# Reading a Basic Patch: A Nanobody Against a DUF4365 Protein

The surface to be covered is a patch built mostly from loops, with parts of neighboring strands and one helix residue at its edge. It mixes small greasy side chains with many lysines and arginines, so both shape and charge matter. It belongs to a DUF4365 domain-containing protein from Arthrobacter, and the binder is a nanobody, which reaches its target mainly through three variable loops (CDR1, CDR2 and CDR3).

Every structure and every verdict on binding below is computed from predicted complexes; nothing was measured.

Target sequence: MEMTVTVASRGPARLPQTARQERYGLAYLSDVCADAGVGVVETRPGEDHYAIDAYVVLPIGLVPVQVKCTTKKFTVRDPKHINWPIEKPWWDKWCENTAPVFILLVHVPEDETTWIDFGSDDLTTHHTAAYWVEVDKTSDSVPTSIDLARSQRFTKDTIQEWQVIYERGIGRP

Starting binder sequence: QVQLVESGGGLVQAGGSLRLSCAASGFTVSTVNNYWYRQAPGKEREWVAAIELVQGDTEYADSVKGRFTISRDNAKNTVYLQMNSLKPEDTAVYYCYVLLDEEYWGQGTQVTVSA

Co-folded model of the target and the binder:
């Protein structure tokens, strides 16, 4: 007798798009950190009063990261920069942090079904590009937007660069 | 080593078509935005077309919109520019371009459109 596994007639409850983007952005950070051999600690829901979503765990300390995941279509006519709007309350909190703060922009397609391609050839592709910038705390004024350099892609090699910046920012040689 | 090599240029009569190719090595074309620029004699290099890495959306300069099409073939690691309804003002050296850690340009391919 053949046993048939019955699958529910409805799929699991689906997160709203914004919640899916937030989770994906944090997961992408975690995947890149795993590839770099370092850990991540996420801020609990409701505990993000200081505008920090996660900390990259390094021997020298916890590196604060704000993660933005977006499906926004960016014009590619400017080959060098992505322009991203800034909220004053978030900027102010980042500047109050005595440690270097990083913004990670995770860009994914508008169609969420295409974020991850599982392929038939035993490979998985993430249709994702991520960029980062260090918050510039030396300005007297809050910018309405910032430019992220397209050449400043977030990869496993970025973690070493963040470590150097972080060490310098906390006064270590 | 990153390299970009354009090919497919030549002499063509107005109204004709050409397909330019940009063979890339040292990186994967689908991991970056890909661009075509052109430079006519005595003029500044100008943007022509781009294809976006995440979703493959395309953008074009107004002067070529509807006549030119940028595309890529990931299996061949090659970017194309299909140029239709060519005009004498399309005469230029055409360059492919990418930005990785720094800017990379091909050596260019000459396109000449005669009346």

Numbers run sequentially along each chain, not by an antibody numbering scheme. In the starting model, the binder's CDR2 lies over the target's Val76, His107 to Pro109 and Ala129. CDR1 meets Val76, Pro79 and Arg153, while CDR3 sits near Pro79, Lys80 and Ser151. Each step is judged against the best design so far, which at first is the starting design.

## Step 1: Positions 35 and 53

In CDR1, the binder's Tyr35 packs against the target's Val76 and Pro79, and its side chain hydrogen-bonds to the backbone of Val76. In CDR2, the binder's Leu53 packs against the target's Ala129. With tyrosine 35 to arginine and leucine 53 to threonine together, is the variant expected to bind the target worse?

Yes, much worse, according to the prediction, so the starting design stays. The model finds no dependable placement for either new residue. Arginine brings charge and threonine gives up greasy surface, and either could hurt, but the pair cannot be separated here.

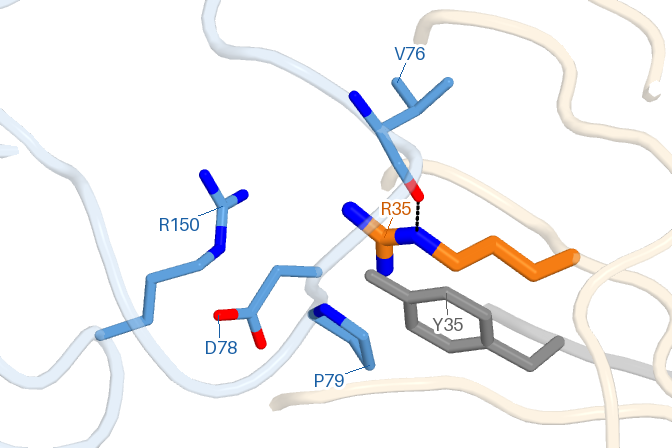
Tyrosine 35 to arginine, with the old side chain in gray, the new one in orange, and the target's Val76, Asp78, Pro79 and Arg150 in blue. The close-ups each come from a single predicted structure, whose polar contacts are dashed; a bond that most other predictions lack is treated as absent in the text.

## Step 2: Position 103

The binder's Glu103, in CDR3, packs against the target's Lys80 and forms a salt bridge with it. True or false: with glutamate 103 to arginine, the binder is no longer predicted to bind as well as the best design so far?

True; predicted binding falls sharply, and the substitution is dropped. No reliable pose emerges for the variant. The likely reason is charge: arginine would replace an attraction to Lys80 with a repulsion.

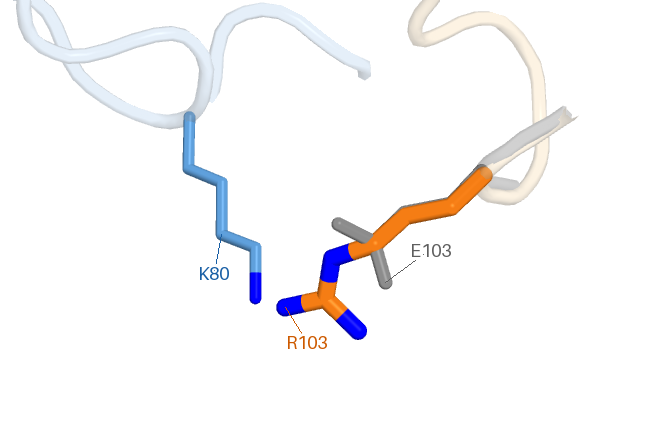
Glutamate 103 to arginine, laid onto the earlier design's pose, near the target's Lys80.

## Step 3: Position 31

The binder's Thr31, in CDR1, reaches the target's Arg153 through a hydrogen bond from its own backbone, not its side chain. How would you describe the expected impact on binding of threonine 31 to proline?

Negative, most likely: the prediction is worse, and the best design so far is unchanged. Pro31 keeps only a faint contact with Arg153, and the binder's Val54 also loses its packing on the target's Ala129. Proline's ring stiffens the backbone and removes one of its hydrogen-bonding groups, which may be why.

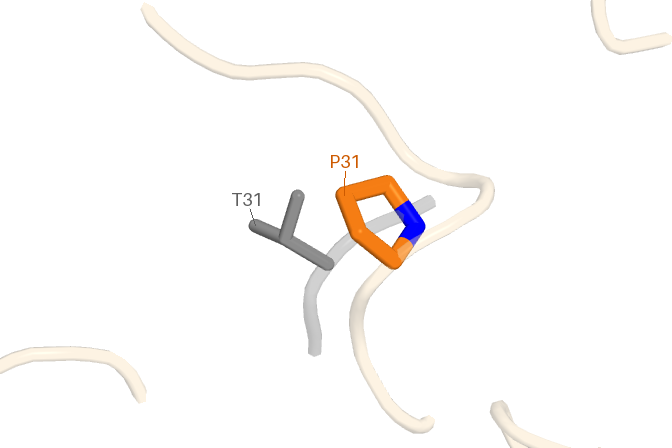
Threonine 31 to proline, with no target residue close enough to be drawn.

## Step 4: Positions 31 and 97

Thr31 still offers its backbone hydrogen bond to the target's Arg153. In CDR3, the binder's Tyr97 packs against the target's Pro79. What binding outcome is predicted when threonine 31 to asparagine and tyrosine 97 to glutamate are made together?

A large reduction, so neither is kept. The model does not settle on a trustworthy arrangement for the variant. Glutamate lacks the aromatic ring that lay on Pro79, a plausible cost, but this step alone cannot say which substitution does the damage.

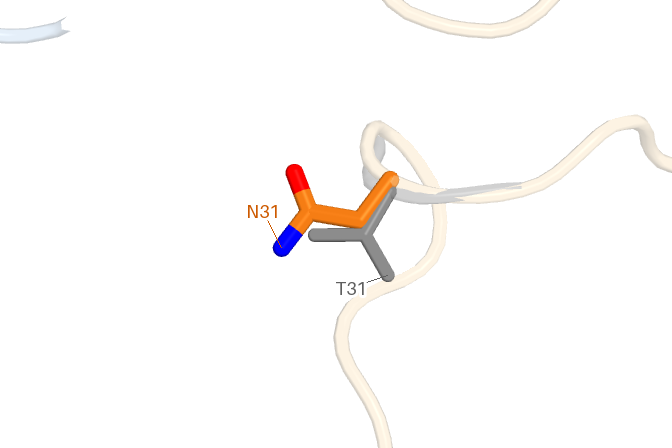
Threonine 31 to asparagine, laid onto the earlier design's pose, with no target residue close enough to be drawn.

## Step 5: Position 35

Tyr35 returns alone. It packs on the target's Val76 and Pro79, and its side chain hydrogen-bonds to the backbone of Val76. Give a call on tyrosine 35 to histidine: keep, cut, or indifferent?

Keep; binding is predicted to improve, and His35 is carried forward. It still packs on Val76 and Pro79, though the hydrogen bond is gone. Elsewhere, the binder's Leu99 gains packing on the target's Arg150. Histidine is a smaller aromatic ring that evidently still suits this spot, but the contacts do not fully explain the gain.

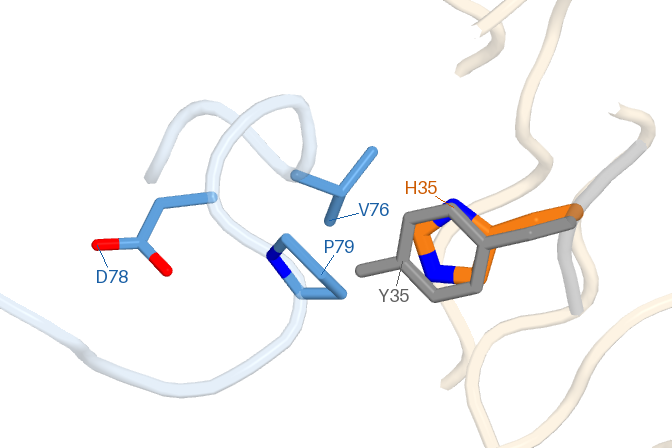
Tyrosine 35 to histidine, beside the target's Val76, Asp78 and Pro79.

## Step 6: Position 55

In the best design so far, the binder's Gln55, in CDR2, packs against the target's Pro109, and its side chain hydrogen-bonds to the backbone of Thr71. Is the glutamine 55 to arginine variant predicted to bind the target worse?

Yes, and by a wide margin; Gln55 stays. The variant has no pose the model can stand behind. The target's Lys72 and Lys73 are close by, so a positive charge here is probably unwelcome.

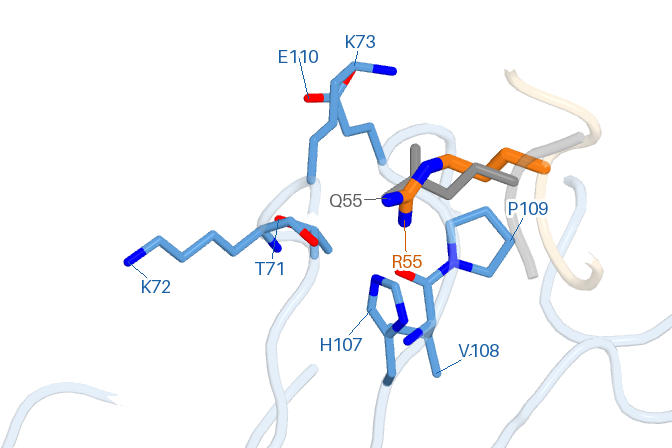
Glutamine 55 to arginine, laid onto the earlier design's pose, near the target's Thr71, Lys72, Lys73, His107, Val108, Pro109 and Glu110.

## Step 7: Positions 55 and 100

Gln55 has the same contacts as before, with Thr71 and Pro109. The binder's Leu100, in CDR3, only grazes the target's Ser151. True or false: with glutamine 55 to lysine and leucine 100 to glutamine, the binder should no longer bind as well as the best design so far?

True; the computed loss is large, and both substitutions are dropped. Lys55 ends up close to the target's Lys73, like charge facing like, and Gln100 holds no steady contact. The whole pose shifts: Thr31 loses its bond to Arg153, His35 its packing on Val76, and Leu53 its packing on Ala129. Repulsion at position 55 is a likely contributor, though the pair was tested together.

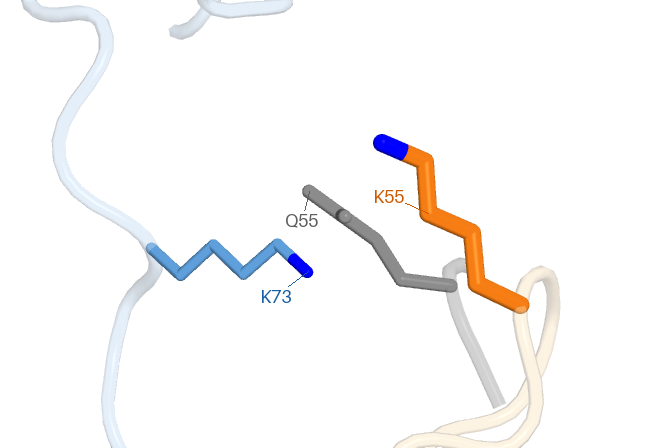
Glutamine 55 to lysine near the target's Lys73, with the old binder laid onto the new pose.

## Step 8: Position 52

The binder's Glu52, in CDR2, packs against the target's Val76. How would you describe the expected impact of glutamate 52 to aspartate, which keeps the charge but shortens the side chain?

Negative, most likely; predicted binding is worse, and Glu52 remains. Asp52 still packs on Val76, but the binder's His35 loses its own packing there. The shorter side chain may support this crowded spot less well.

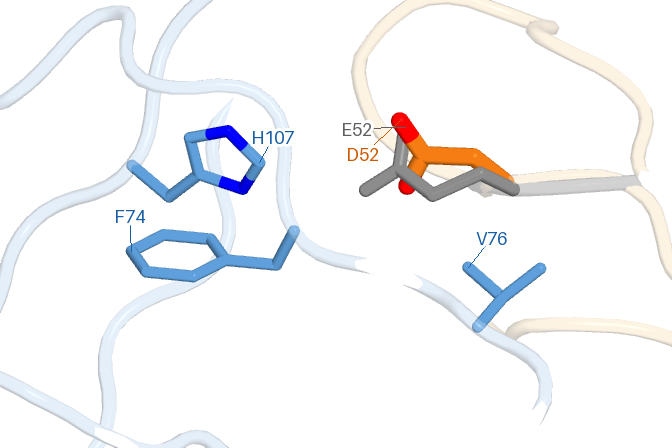
Glutamate 52 to aspartate, near the target's Phe74, Val76 and His107.

## Step 9: Position 31

Thr31 is tested again, with its backbone hydrogen bond to the target's Arg153 in place. What binding outcome is predicted for threonine 31 to alanine?

No meaningful shift, so the best design so far keeps its threonine. Ala31 makes the same backbone hydrogen bond to Arg153. That fits the idea that the backbone, more than threonine's side chain, does the work here.

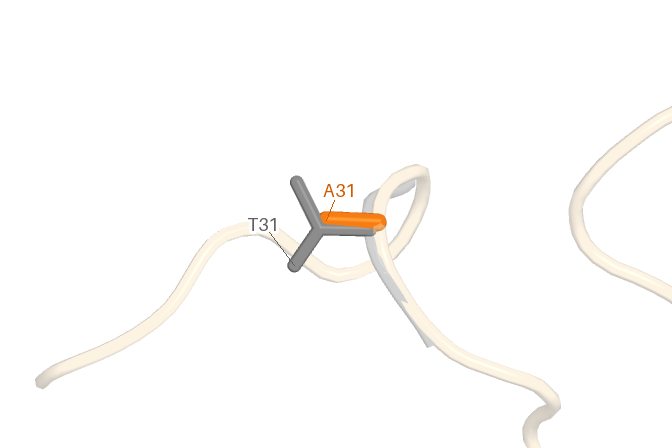
Threonine 31 to alanine, with no target residue close enough to be drawn.

## Step 10: Positions 31 and 97

Thr31 holds the target's Arg153 through its backbone, and Tyr97 packs on the target's Pro79. Consider threonine 31 to asparagine together with tyrosine 97 to tryptophan: keep, cut, or indifferent?

Keep; binding is predicted to improve, and both are carried forward. Asn31 retains the backbone bond, while Trp97 packs on both Pro79 and Lys80. The binder's Glu59 gains a salt bridge with the target's Arg77 but loses a hydrogen bond to that residue's backbone. Tryptophan's larger aromatic surface may help, though the pair was not split. Asparagine 31 also appeared in step 4's failed pair, so glutamate 97 now looks the likelier culprit there.

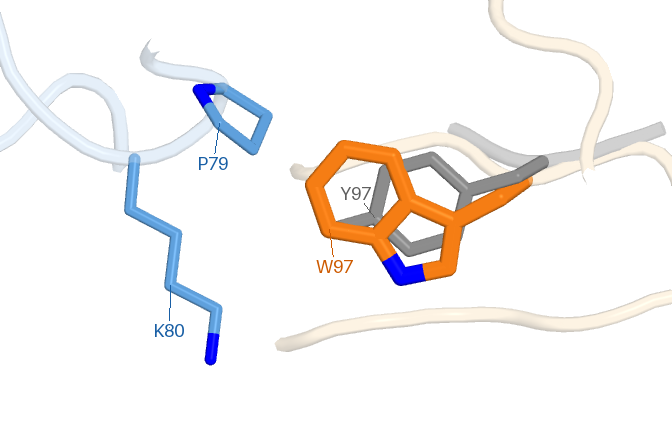
Tyrosine 97 to tryptophan, against the target's Pro79 and Lys80.

## Step 11: Position 101

The binder's Asp101, in CDR3, makes only a light contact with the target's Ser151. Is the aspartate 101 to lysine variant predicted to bind the target worse?

No, better, and Lys101 joins the best design so far. It still touches Ser151 lightly and now also brushes the target's Glu161. The contacts are slight, but a positive side chain near an acidic one, replacing a negative one, is a reasonable explanation.

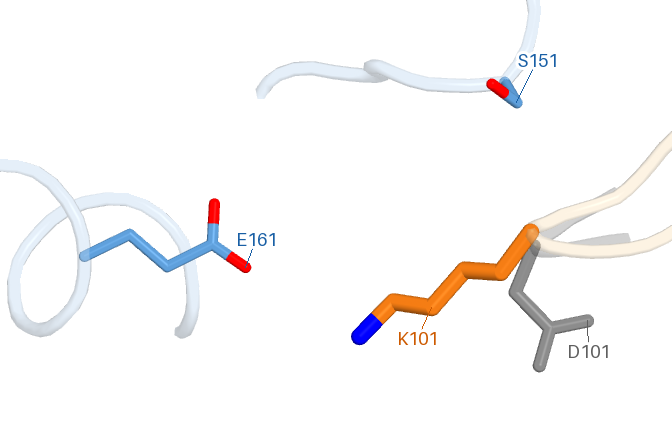
Aspartate 101 to lysine, near the target's Ser151 and Glu161.

## Step 12: Position 33

The binder's Asn33, in CDR1, packs against the target's Val76. True or false: with asparagine 33 to leucine, the binder is predicted to bind less well than the best design so far?

True, and the predicted drop is large; Asn33 stays. Leu33 packs on the target's Pro79 and Arg150 instead, and its neighbors rearrange. The binder's Trp47 moves from Arg77 to Val76, Glu52 trades Val76 for a salt bridge with Arg150, and Glu59 loses its hydrogen bond to Thr75. The bulkier, greasy side chain probably disturbs a fit that the smaller polar one allowed.

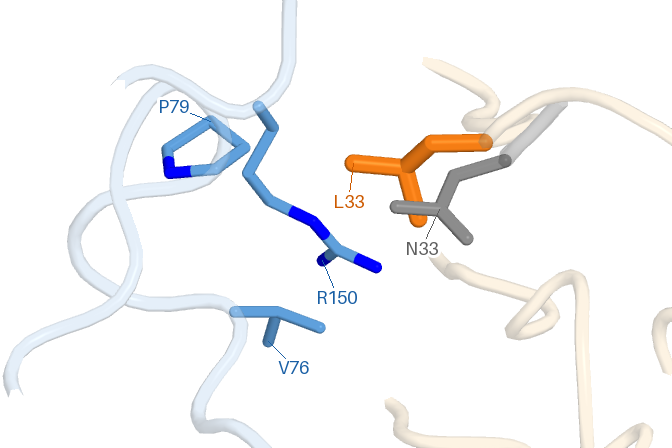
Asparagine 33 to leucine, near the target's Val76, Pro79 and Arg150.

## Step 13: Position 53

Leu53, in the binder's CDR2, packs against the target's Ala129. How would you describe the expected impact on binding of leucine 53 to glycine?

Strongly negative, most likely, so leucine is retained. Gly53 has no steady contact with the target. The binder's Val54 also loses its packing on His107, Val108 and Pro109, while Asp57 gains packing on Lys73. Glycine offers no greasy side chain and loosens the backbone, which could explain the wider loss.

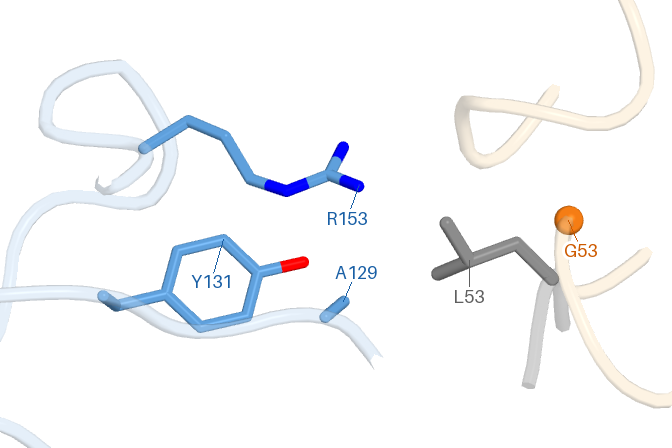
Leucine 53 to glycine, near the target's Ala129, Tyr131 and Arg153.

## Step 14: Position 54

The binder's Val54 packs against four target residues: His107, Val108, Pro109 and Ala129. What binding outcome is predicted for valine 54 to glycine?

A large reduction, and Val54 stays. The model offers no credible pose for the variant. Removing the side chain removes the greasy surface that met all four residues, the simplest explanation.

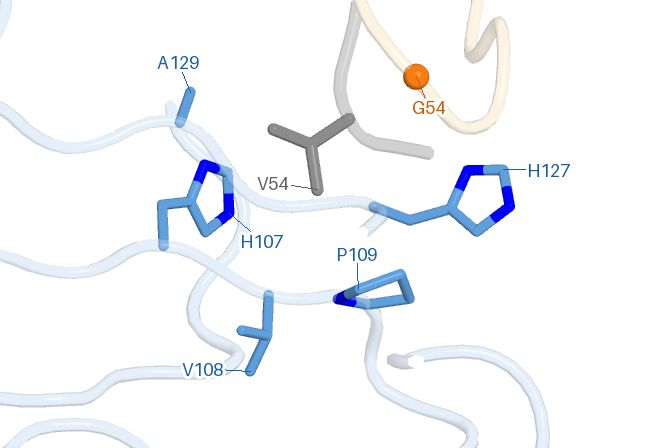
Valine 54 to glycine, laid onto the earlier design's pose, near the target's His107, Val108, Pro109, His127 and Ala129.

## Step 15: Position 33

Asn33 again packs on the target's Val76. Give a call on asparagine 33 to valine: keep, cut, or indifferent?

Cut; binding is predicted to worsen greatly, leaving the best design so far as it was. No firm placement is found for Val33. Valine is close to asparagine in size, so the loss of polarity may matter here as much as bulk.

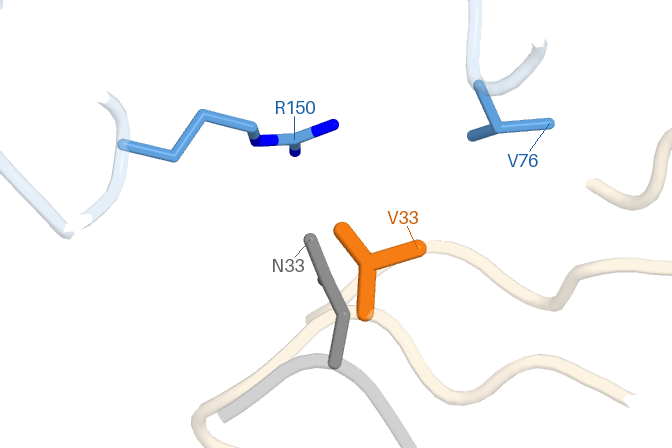
Asparagine 33 to valine, near the target's Val76 and Arg150.

## Step 16: Position 59

The binder's Glu59, at the end of CDR2, is a busy residue. It packs on the target's Thr75 and Val76, hydrogen-bonds to Thr75 and to the backbone of Val76, and forms a salt bridge with Arg77. Is the glutamate 59 to threonine variant predicted to bind the target worse?

Yes, far worse, so Glu59 remains. The variant yields no pose worth trusting. Threonine is shorter and uncharged, so it cannot replace the salt bridge with Arg77.

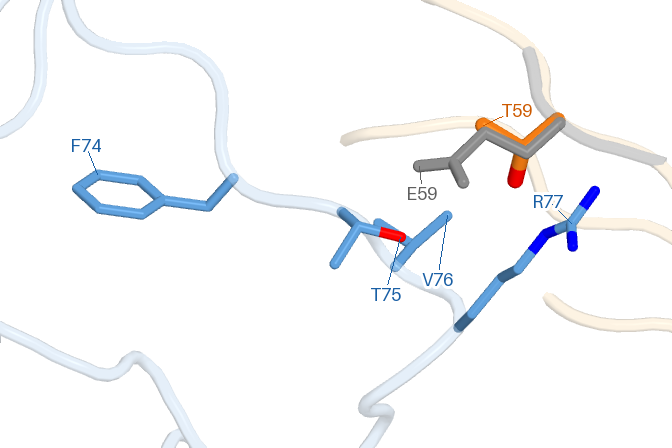
Glutamate 59 to threonine, laid onto the earlier design's pose, near the target's Phe74, Thr75, Val76 and Arg77.

## Step 17: Positions 52 and 54

Glu52 packs on the target's Val76, and Val54 packs on His107, Val108, Pro109 and Ala129. True or false: with glutamate 52 to tyrosine and valine 54 to glutamine, the binder is predicted to fall short of the best design so far?

True, by a large margin, and neither substitution is kept. The modelled interface gives no reliable position for either residue. Polar glutamine suits the greasy pocket around Val54 poorly, but tyrosine's bulk could matter too, and the pair leaves their shares unknown.

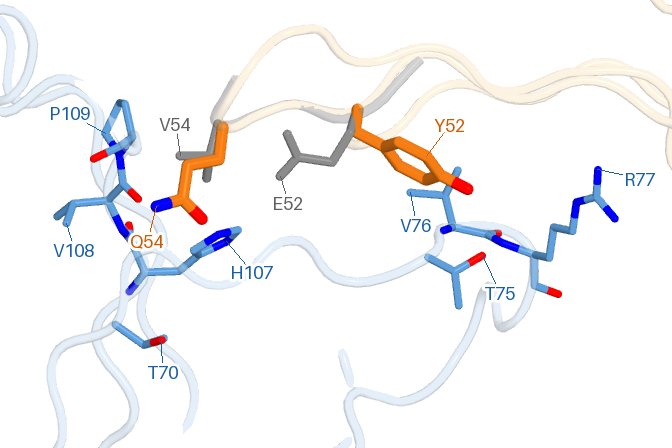
Valine 54 to glutamine and glutamate 52 to tyrosine, laid onto the earlier design's pose, near target residues including Val76, Arg77, His107, Val108 and Pro109.

## Step 18: Positions 50 and 57

The binder's Ala50 packs on the target's Val76, and its Asp57 forms a salt bridge with the target's Lys73. How would you describe the expected impact of alanine 50 to arginine with aspartate 57 to glutamate?

Strongly negative, most likely, so both original residues stay. Again the model cannot place the variant dependably. Glutamate keeps the negative charge, so the large, positive arginine near the target's Arg77 is the easier suspect, but no variant isolates it.

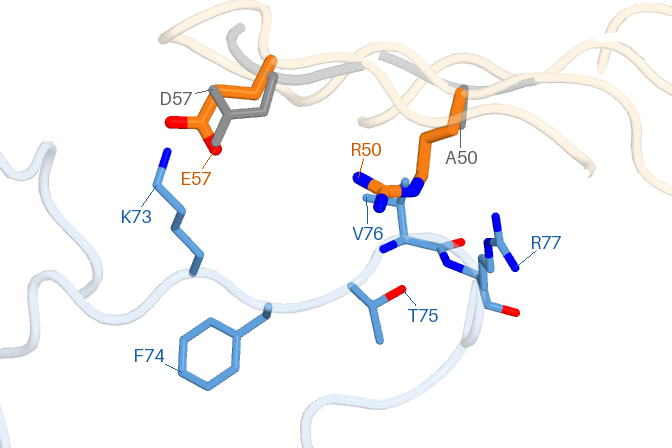
Alanine 50 to arginine and aspartate 57 to glutamate, laid onto the earlier design's pose, near the target's Lys73, Phe74, Thr75, Val76 and Arg77.

## The design that remains

The overall best is the design from step 11, carrying asparagine 31, histidine 35, tryptophan 97 and lysine 101. It is predicted to bind far better than the starting design, though whether it binds in reality is unknown.

Final binder sequence: QVQLVESGGGLVQAGGSLRLSCAASGFTVSNVNNHWYRQAPGKEREWVAAIELVQGDTEYADSVKGRFTISRDNAKNTVYLQMNSLKPEDTAVYYCWVLLKEEYWGQGTQVTVSA

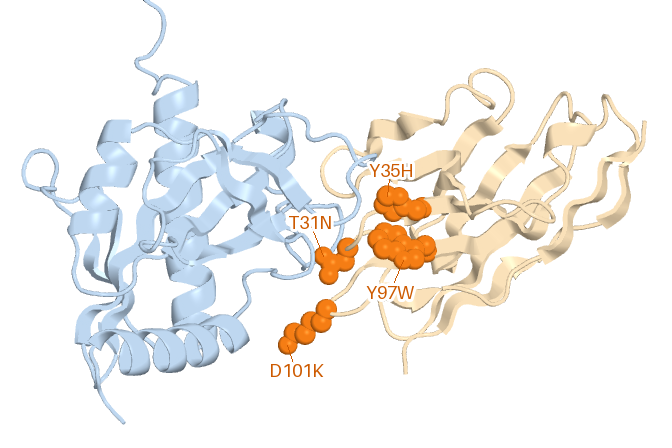
The whole final complex, with the target in pale blue, the binder in pale orange, and the side chains that differ from the start as orange spheres.

## What this target wants from a binder

The predictions favor a greasy CDR2 tip: leucine at 53 against Ala129, and valine at 54 against His107 to Pro109 and Ala129. Glycine at either position is predicted to be very costly.

Around that tip, they favor acids facing the target's bases: Glu59 toward Arg77, Glu103 toward Lys80 and, less directly tested, Asp57 toward Lys73. At position 55, a neutral glutamine is preferred, since both positive replacements fare badly, one of them in a pair. Positive charge seems to help only at 101, near the target's Glu161.

Close to Val76, fit appears tight. The predictions favor asparagine at 33 over leucine or valine, glutamate at 52 over the shorter aspartate, and histidine at 35 over tyrosine. Small alanine at 50 is the safer choice, though arginine was tried there only in a pair.

An aromatic residue suits position 97, with tryptophan the best supported, although its partner at 31 shares the credit. Position 31 tolerates threonine or alanine, and asparagine within the winning pair, provided the backbone can still reach Arg153; proline is best avoided.